Editing a minibinder against a Halomonas helix-turn-helix protein

The surface the binder covers on this helix-turn-helix protein from Halomonas takes in a stretch near the amino terminus, a central region of short helices and loops, and several helices further along the chain. It mixes hydrophobic patches with charged side chains and exposed backbone. All structures and outcomes here are computed predictions, and none has been tested by experiment.

The target sequence is MGSEEFRVANKEWAKREFPKRLLRLAIEKHGYSEDDHYGVNKDIAELLGVSRSAVTRWMGGVVPGIENLMAIADAYETTPAHLVGNDDAPPGQFSLSALEESIPRPLLIHVLTVMSELRTNATNLTDAWFAEATVRLLELVSQKPEMSPQEIMGHAYELLKKGPAGEEKNGSQS

The starting binder, a minibinder of 64 residues, is SVRHRVYLHRGEVIVVADLPNAFDSPEDLKMAISIGLRAALENDIPLRNVLLLPPSDEEAERAR

Modelled complex:
């Protein structure tokens, strides 16, 4: 996977960015100014139907849970990603777009279809192993995008048949 | 036990982990990636619009 990483929200970055972004949105929507926004938390609370104490905690750096993030995003016509600063997050974020550029979309769909079918028939394997096998299979296909559907199925079967024996285990699970 | 939730909202796939350190583990990160990838493809959402979101402090209190 080249130098790109999945887009993972940075928790500490989100704690700093979320209150700033919420305040900025609320100032604009409710007609305040940056220099004088006394009472803005009451307007936020009323718009969202939440307590003023919840808004006060948010403004102090407590990032809301996903349900409240989605409600805030709807109310202020933005996205959860914007609210947590993910569109301006520090370098090192991972993006799935690299996979789309490496693997034609029909092959992506085929790999996921194959793994879904095999998962239905392999109830003795963990979800974690199926997730790892899926990523391993996508890596194989990205290296050889001309791989035939039969070849993809063969690799999928081999990965699931061998299980974790072909990969390094970490520590005991005691 | 898997502790991921998936939301479709405003053109994004959002995968939320229930455990406080869920994305610190390579195994849990691969799980979130697989879940997000599948949801994006099933819903015609570009893969660049998949967000992996660690639990907030509020959500971490509800972990079991």
């Amino acid at each position: 996977m080249g130098s790109e990483e999945f887009r993972v929200a940075n928790k500490e970055w989100a704690k700093r960015e979320f209150p700033k972004r919420l305040l900025r949105l609320a100032i604009e929507k409710h007609g305040y100014s940056e220099d004088d926004h006394y009472g803005v938390n009451k307007d936020i609370a009323e718009l969202l139907g939440v307590s003023r104490s919840a808004v006060t905690r948010w403004m102090g750096g407590v990032v809301p849970g996903i349900e409240n993030l989605m409600a805030i995003a709807d109310a202020y016509e933005t996205t959860p990603a914007h609210l947590v600063g993910n569109d301006d997050a520090p370098p090192g974020q991972f993006s799935l777009s690299a996979l789309e550029e490496s693997i034609p979309r029909p092959l992506l769909i085929h790999v996921l279809t194959v793994m879904s079918e095999l998962r239905t028939n392999a109830t003795n394997l963990t979800d974690a192993w199926f997730a790892e096998a899926t990523v391993r299979l996508l890596e194989l296909v990205s290296q050889k995008p001309e791989m035939s559907p039969q070849e993809i199925m063969g690799h999928a079967y081999e990965l699931l048949k061998k299980g974790p024996a072909g990969e390094e285990k970490n520590g005991s699970q005691s | 036990s898997v502790r991921h939730r998936v939301y479709l909202h405003r053109g994004e796939v959002i995968v939320v982990a229930d455990l406080p350190n869920a994305f610190d583990s390579p195994e849990d990160l691969k799980m979130a990636i697989s879940i997000g990838l599948r949801a994006a493809l099933e819903n015609d959402i570009p893969l660049r619009n998949v967000l992996l979101l660690p639990p907030s402090d509020e959500e971490a209190e509800r972990a079991r």

Each candidate is made from the incumbent, the best design so far, and compared with it. Edits always refer to the binder, and target residues are identified as such.

The first candidate, p.Glu59Asp, seems to help predicted binding. In the binder's second helix, Glu59 rests against the target's Gly65 and hydrogen-bonds to the backbone of its Ile66, but lies near the like charge of its Glu67. Aspartate, one methylene shorter, keeps both contacts without that close approach, which probably relieves repulsion. This candidate becomes the incumbent.

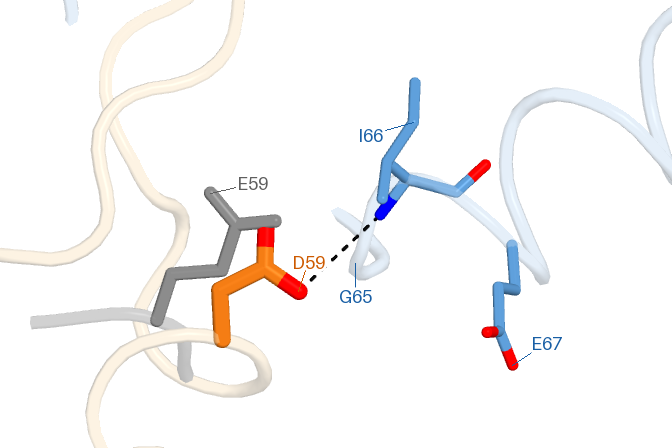
The p.Glu59Asp site with the target's Gly65, Ile66 and Glu67, showing the old side chain in gray, the new one in orange and target residues in blue. The close-ups each come from a single predicted structure, whose polar contacts are dashed; only those that persist from model to model count as bonds in the text.

The pair p.Leu29Arg and p.Ser34Val is predicted to be favorable for binding. Both lie in the first helix, where position 29 only grazes the target before and after. Ser34 meets the target's Ala131, while valine reaches its Thr134 as well. A branched nonpolar side chain plausibly suits these methyl-bearing neighbors, although a few hydrophobic contacts lapse elsewhere and neither edit is tested alone. Both are carried forward.

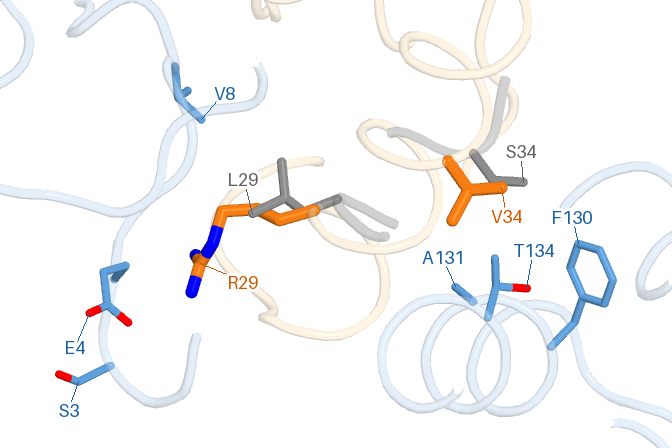
The p.Ser34Val and p.Leu29Arg sites with the target's Val8, Ala131 and Thr134.

Combining p.Phe23Tyr with p.Leu37Ser gives a large loss in predicted affinity, and the candidate is dropped. In the incumbent, the loop residue Phe23 lies against the target's Val8, and Leu37 of the first helix sits among the target's Leu99, Leu112 and Leu138. The variant cannot be placed reliably, so its contacts are unknown. A small polar serine would fill that leucine cluster poorly, but the tyrosine's added hydroxyl may also contribute.

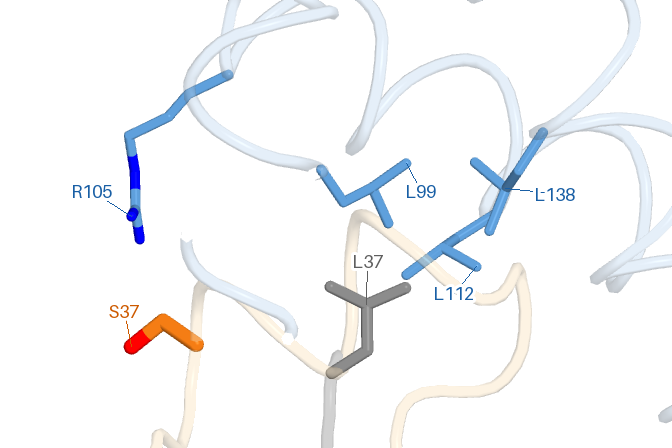
The p.Leu37Ser variant laid onto the incumbent's pose, with the target's Leu99, Leu112 and Leu138.

The computed effect of p.Glu27Ala with p.Arg38Glu, both in the first helix, is neutral. Alanine keeps the contact that Glu27 makes with the target's Ala128. Arg38 lies against the target's Leu112 and hydrogen-bonds to its Ser116, whereas glutamate merely brushes that leucine. The hydrogen bond appears dispensable, unless the two edits offset each other. The incumbent stays.

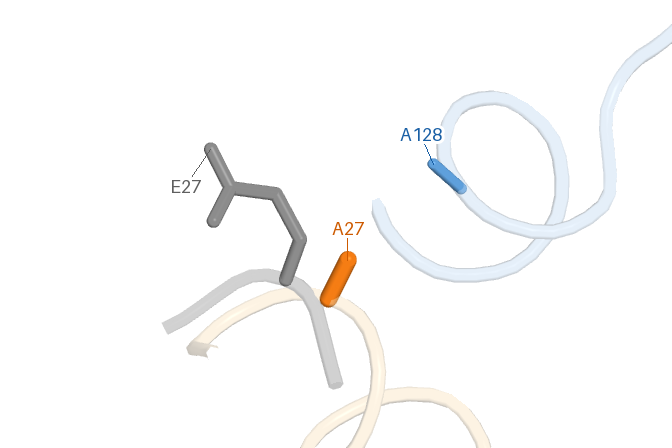
The p.Glu27Ala site with the target's Ala128.

Against the incumbent, a candidate carrying p.Glu27Ala, p.Pro55Leu and p.Ala63Arg is predicted to bind better. The contacts do not explain why. Ala27 now only skims the target's Ala128, neither loop position 55 nor position 63 in the second helix touches the target steadily, and the binder's Ser56 loses hydrogen bonds to the target backbone. All three edits are carried forward as a group.

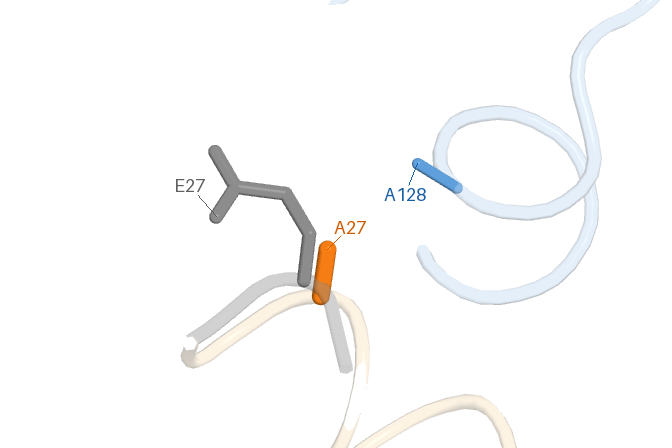
The p.Glu27Ala site in this candidate, beside the target's Ala128.

With p.Leu47Arg, p.Ser56Asp and p.Arg62Lys in place, predicted binding is far weaker. Leu47, in the loop after the first helix, touches the target's Leu96 and Glu100 and makes a backbone hydrogen bond with the latter. Arginine bonds to the backbone of the target's Glu100 and Ile103 and meets its Leu108, but leaves Leu96. Asp56 loses the faint loop contacts of serine, while Lys62 in the second helix gains a salt bridge to the target's Glu67. The new polar contacts apparently fail to repay what is lost, and the edits are discarded.

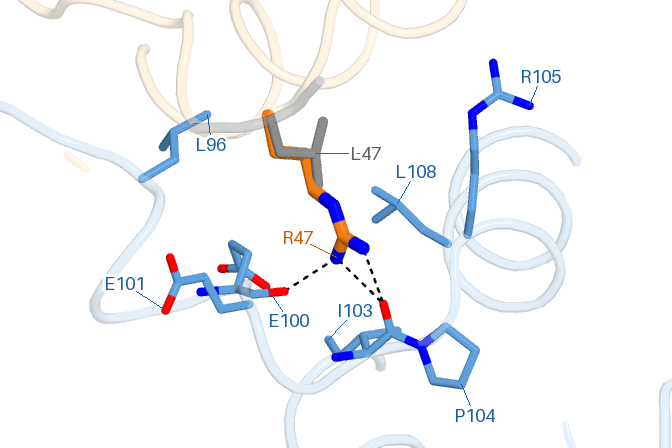
The p.Leu47Arg site with the target's Leu96, Glu100, Ile103 and Leu108.

The candidate with p.Leu47Glu and p.Glu58Val seems to hurt predicted binding severely and is also set aside. Glu47 pairs with the target's Arg105, but leaves its Leu96 and approaches the like charge of its Glu100. In the second helix, Glu58 normally hydrogen-bonds to the target's Trp58, Asn68 and Gly65 backbone while resting on its Pro64. Valine has no polar side-chain atoms and makes no lasting contact. Either edit could account for the decline.

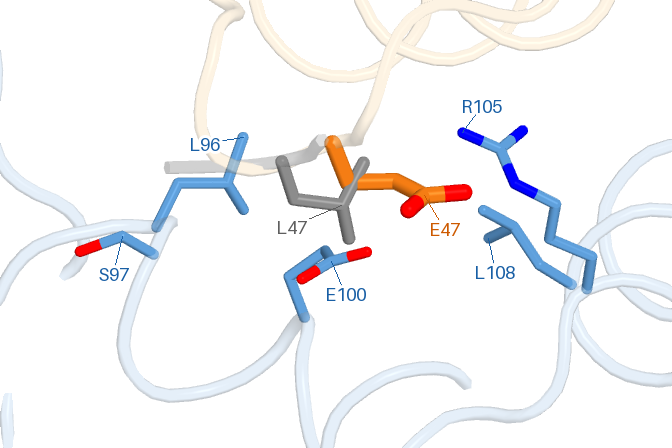
The p.Leu47Glu site with the target's Leu96, Glu100, Arg105 and Leu108.

Together, p.Ala27Phe and p.Leu41Asp are predicted to be strongly unfavorable, and no dependable binding arrangement emerges. In the incumbent's first helix, Ala27 hardly reaches the target, whereas Leu41 nestles against the target's Arg105, Leu108 and Ile109. Aspartate would put a charge on a largely hydrophobic patch, a plausible cause despite the nearby arginine, though the bulky phenylalanine cannot be excluded. Neither edit is kept.

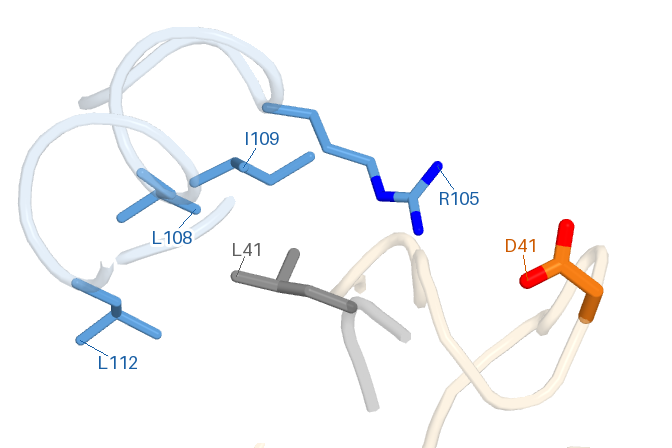
The p.Leu41Asp variant laid onto the incumbent's pose, with the target's Arg105, Leu108, Ile109 and Leu112.

The single edit p.Leu47Val probably makes no real difference to predicted affinity. Valine preserves the contacts with the target's Leu96 and Glu100, including the backbone hydrogen bond. A smaller aliphatic residue therefore appears sufficient here. The incumbent retains leucine.

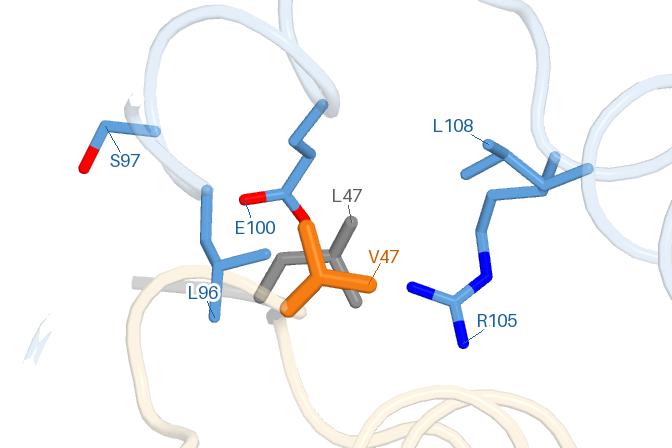
The p.Leu47Val site with the target's Leu96 and Glu100.

The modelled effect of p.Arg10Ile with p.Glu12Phe is unfavorable. From the loop between the first two strands, Arg10 forms a salt bridge with the target's Asp74, bonds to the backbone of its Thr78 and lies along its Ala73 and Glu77. Isoleucine keeps only a glancing contact with the aspartate. On the second strand, Phe12 still covers the target's Thr79 and Ala81 but lacks the hydrogen bonds Glu12 makes there. This patch seems to need polar partners, and the pair is rejected.

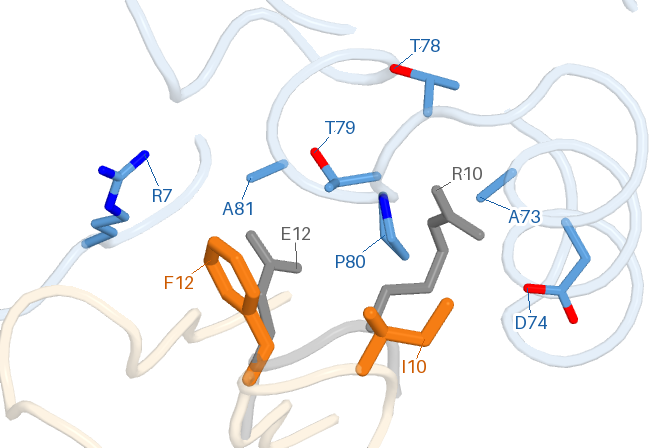
The p.Arg10Ile and p.Glu12Phe sites with the target's Ala73, Asp74, Thr78, Thr79 and Ala81.

Relative to the incumbent, p.Glu58Tyr is computed to bind worse. Tyrosine loses the glutamate's hydrogen bonds and only grazes the target's Gly65, and the binder's Asp59 loses its backbone partner too. New contacts at the binder's carboxyl terminus do not make up the difference. As a lone edit, this shows that position 58 matters, probably because a carboxylate can accept hydrogen bonds from several directions. Glutamate stays.

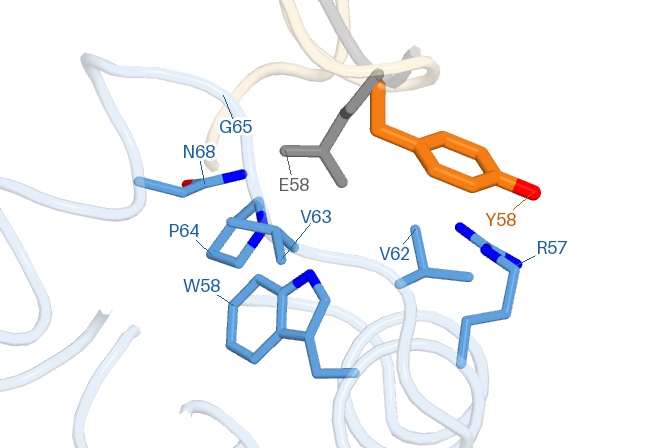
The p.Glu58Tyr site with the target's Trp58, Pro64, Gly65 and Asn68.

With p.Asn21Asp and p.Asp59Glu, binding is expected to be much weaker than the incumbent's. Loop position 21, previously without a stable partner, gains a salt bridge and a backbone hydrogen bond to the target's Lys11. The restored Glu59, however, holds neither the target's Gly65 nor its Ile66, and the binder's Arg10 loses several contacts. The direction agrees with the earlier preference for aspartate at 59, but the edits are not separated here. Both are discarded.

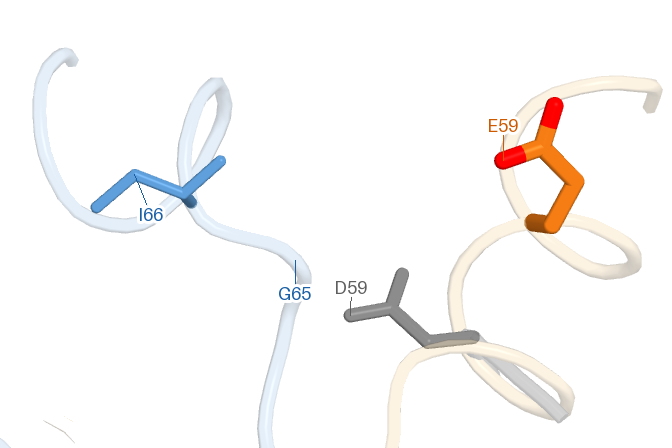
The p.Asp59Glu site with the target's Gly65 and Ile66.

The pair p.His9Arg and p.Lys30Trp seems to hurt modelled binding. On the first strand, arginine trades the hydrogen bond of His9 with the target's Asp74 for a salt bridge, but loses the bond to its Met70 backbone and the contact with its Pro80. The binder's neighboring Arg10 also loses part of its grip. In the first helix, Trp30 covers the target's Ala131, Glu132 and Val135 as lysine does, without the salt bridge to Glu132. Either loss could matter, and the incumbent stands.

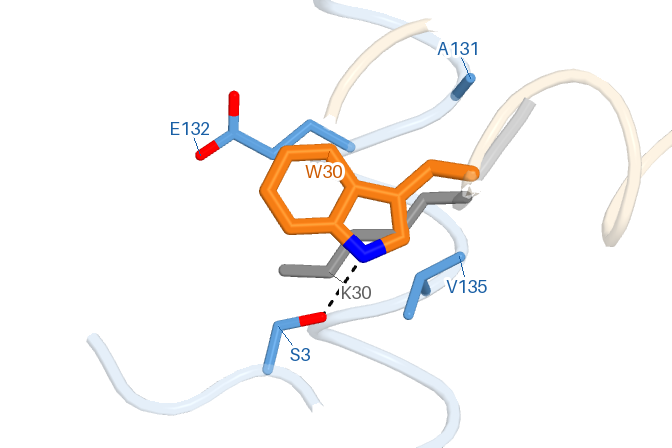
The p.Lys30Trp site with the target's Ala131, Glu132 and Val135.

The combination of p.His4Tyr and p.Leu19Glu is favorable for predicted binding. Neither position 4 in the first strand nor position 19 in a loop has a persistent target contact, before or after, so the interface offers no explanation. An effect on the binder's own fold is conceivable. This candidate becomes the incumbent.

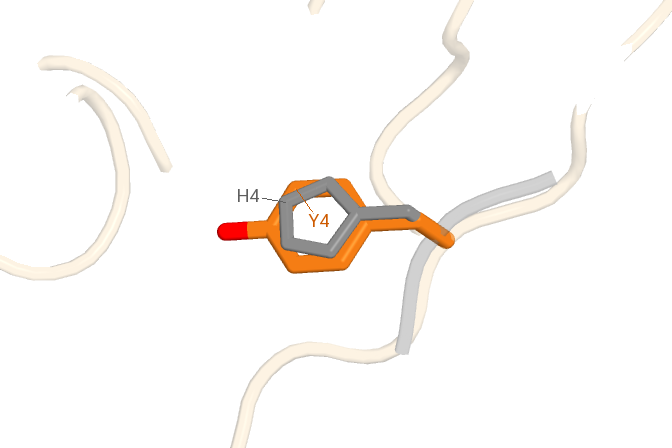
The p.His4Tyr site, with no target residue close enough to be drawn.

Pairing p.Arg10Ala with p.Glu58Ala brings a large drop in computed affinity. Ala10 no longer engages the target's Asp74 or Thr78, and Ala58 only brushes the target's Val63 and Gly65. A methyl group can replace neither hydrogen-bond network, and removing both plausibly explains the size of the loss. The edits are not kept.

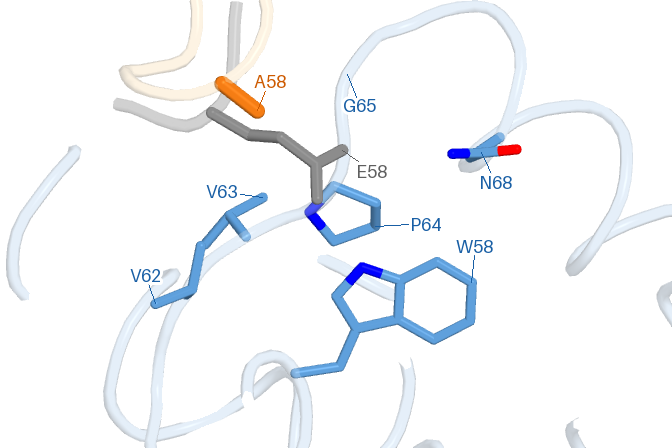
The p.Glu58Ala site with the target's Trp58, Val63, Gly65 and Asn68.

The predicted effect of p.Leu47Pro is unfavorable. Proline still touches the target's Glu100, but loses the backbone hydrogen bond to it and the contact with the target's Leu96. The binder's Ala40 and Ile45 also lose backbone bonds to the target's Arg105. Since valine is tolerated, the likely fault is proline's missing amide hydrogen and its rigid ring, which may reshape the loop. Leucine remains.

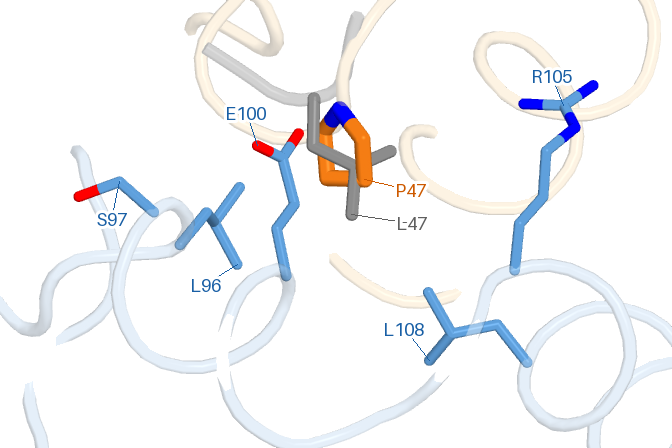
The p.Leu47Pro site with the target's Leu96, Glu100 and Arg105.

Compared with the incumbent, p.Leu52Met is equivalent in predicted binding. This third-strand residue keeps its contact with the target's Val8 and its backbone pairing with the target's Ala9. Methionine also reaches the target's Phe6, while the binder's Leu41 slips off the target's Leu112. Either hydrophobic side chain seems adequate, and the edit is not adopted.

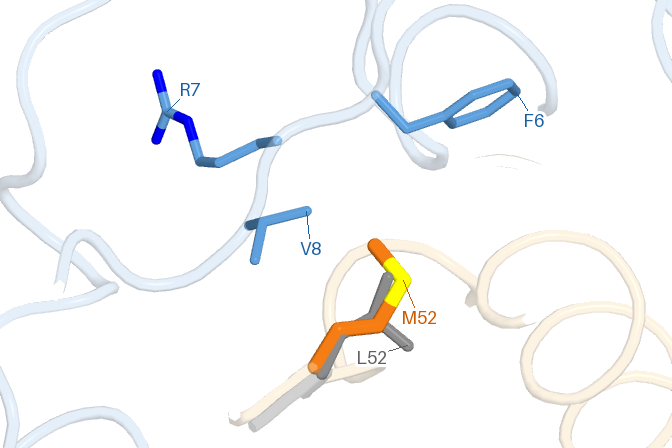
The p.Leu52Met site with the target's Phe6, Arg7 and Val8.

With p.Ser56Trp and p.Glu58Phe in place, modelled binding is far weaker. Trp56 gives up the serine's hydrogen bond to the target's Gly65 backbone and spreads over the target's Ala9, Asn10, Lys11, Ala14 and Val63. Phe58 lies against the target's Pro64 and Gly65 without hydrogen bonding, and the binder's Asp59 loses its hold. Added aromatic surface appears a poor substitute for these polar contacts, so the pair is dropped.

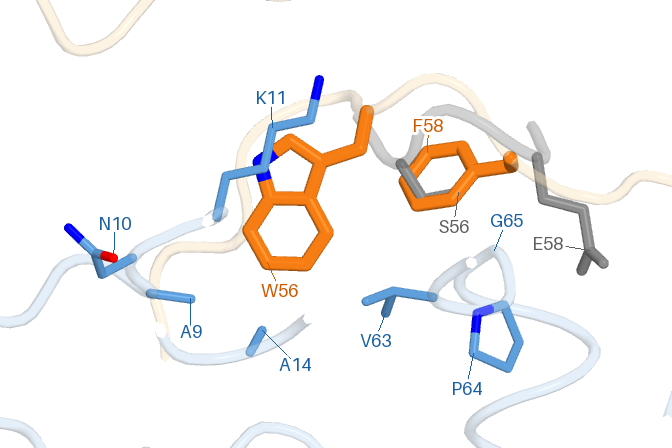
The p.Glu58Phe and p.Ser56Trp sites with the target's Ala9, Lys11, Val63, Pro64 and Gly65.

The conservative pair p.Ile14Val and p.Arg48Lys probably leaves predicted affinity unchanged. On the second strand, the shorter Val14 keeps the target's Pro80 but no longer reaches its Ile66. Loop position 48 only skims the target's Ser97 and Glu100 with either basic residue. These small differences appear tolerable, and the incumbent stays.

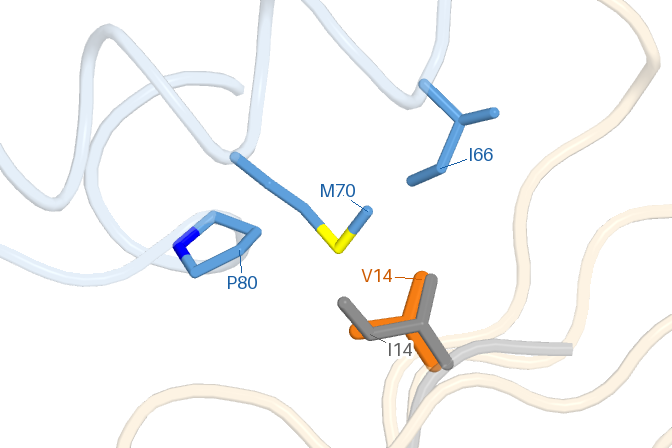
The p.Ile14Val site with the target's Ile66, Met70 and Pro80.

The best design overall carries p.His4Tyr, p.Leu19Glu, p.Glu27Ala, p.Leu29Arg, p.Ser34Val, p.Pro55Leu, p.Glu59Asp and p.Ala63Arg. It is predicted to bind far better than the starting design, with a confidently modelled interface.

Its sequence is SVRYRVYLHRGEVIVVADEPNAFDSPADRKMAIVIGLRAALENDIPLRNVLLLPLSDEDAERRR

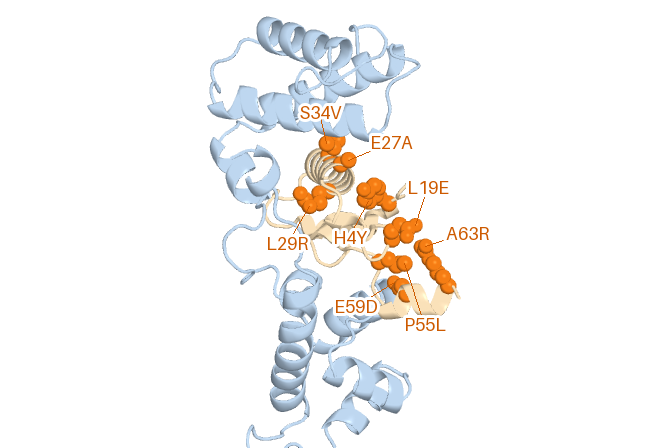
The final complex, with the target in pale blue, the binder in pale orange and side chains that differ from the start as orange spheres.

For this target, the predictions favor a hydrophobic face on the binder's first helix, with Val34, Leu37 and Leu41 against the target's later helices, although these positions are tested only in combination. They favor leucine or valine at 47, with its backbone free to bond to the target's Glu100, and accept leucine or methionine at 52. The polar anchors are the binder's Glu58, hydrogen-bonded to the target's Trp58, Gly65 and Asn68, and a short acid at 59 that stays clear of the target's Glu67. Paired edits also support keeping the binder's His9 and Arg10 at the target's Asp74, Glu12 at its Thr79 and Lys30 at its Glu132. The changes to avoid are small polar or charged residues at 37 and 41, charge or proline at 47, and aliphatic or aromatic replacements at 10 and 58. A new salt bridge or a larger contact surface does not improve predicted binding in the candidates that give up these anchors.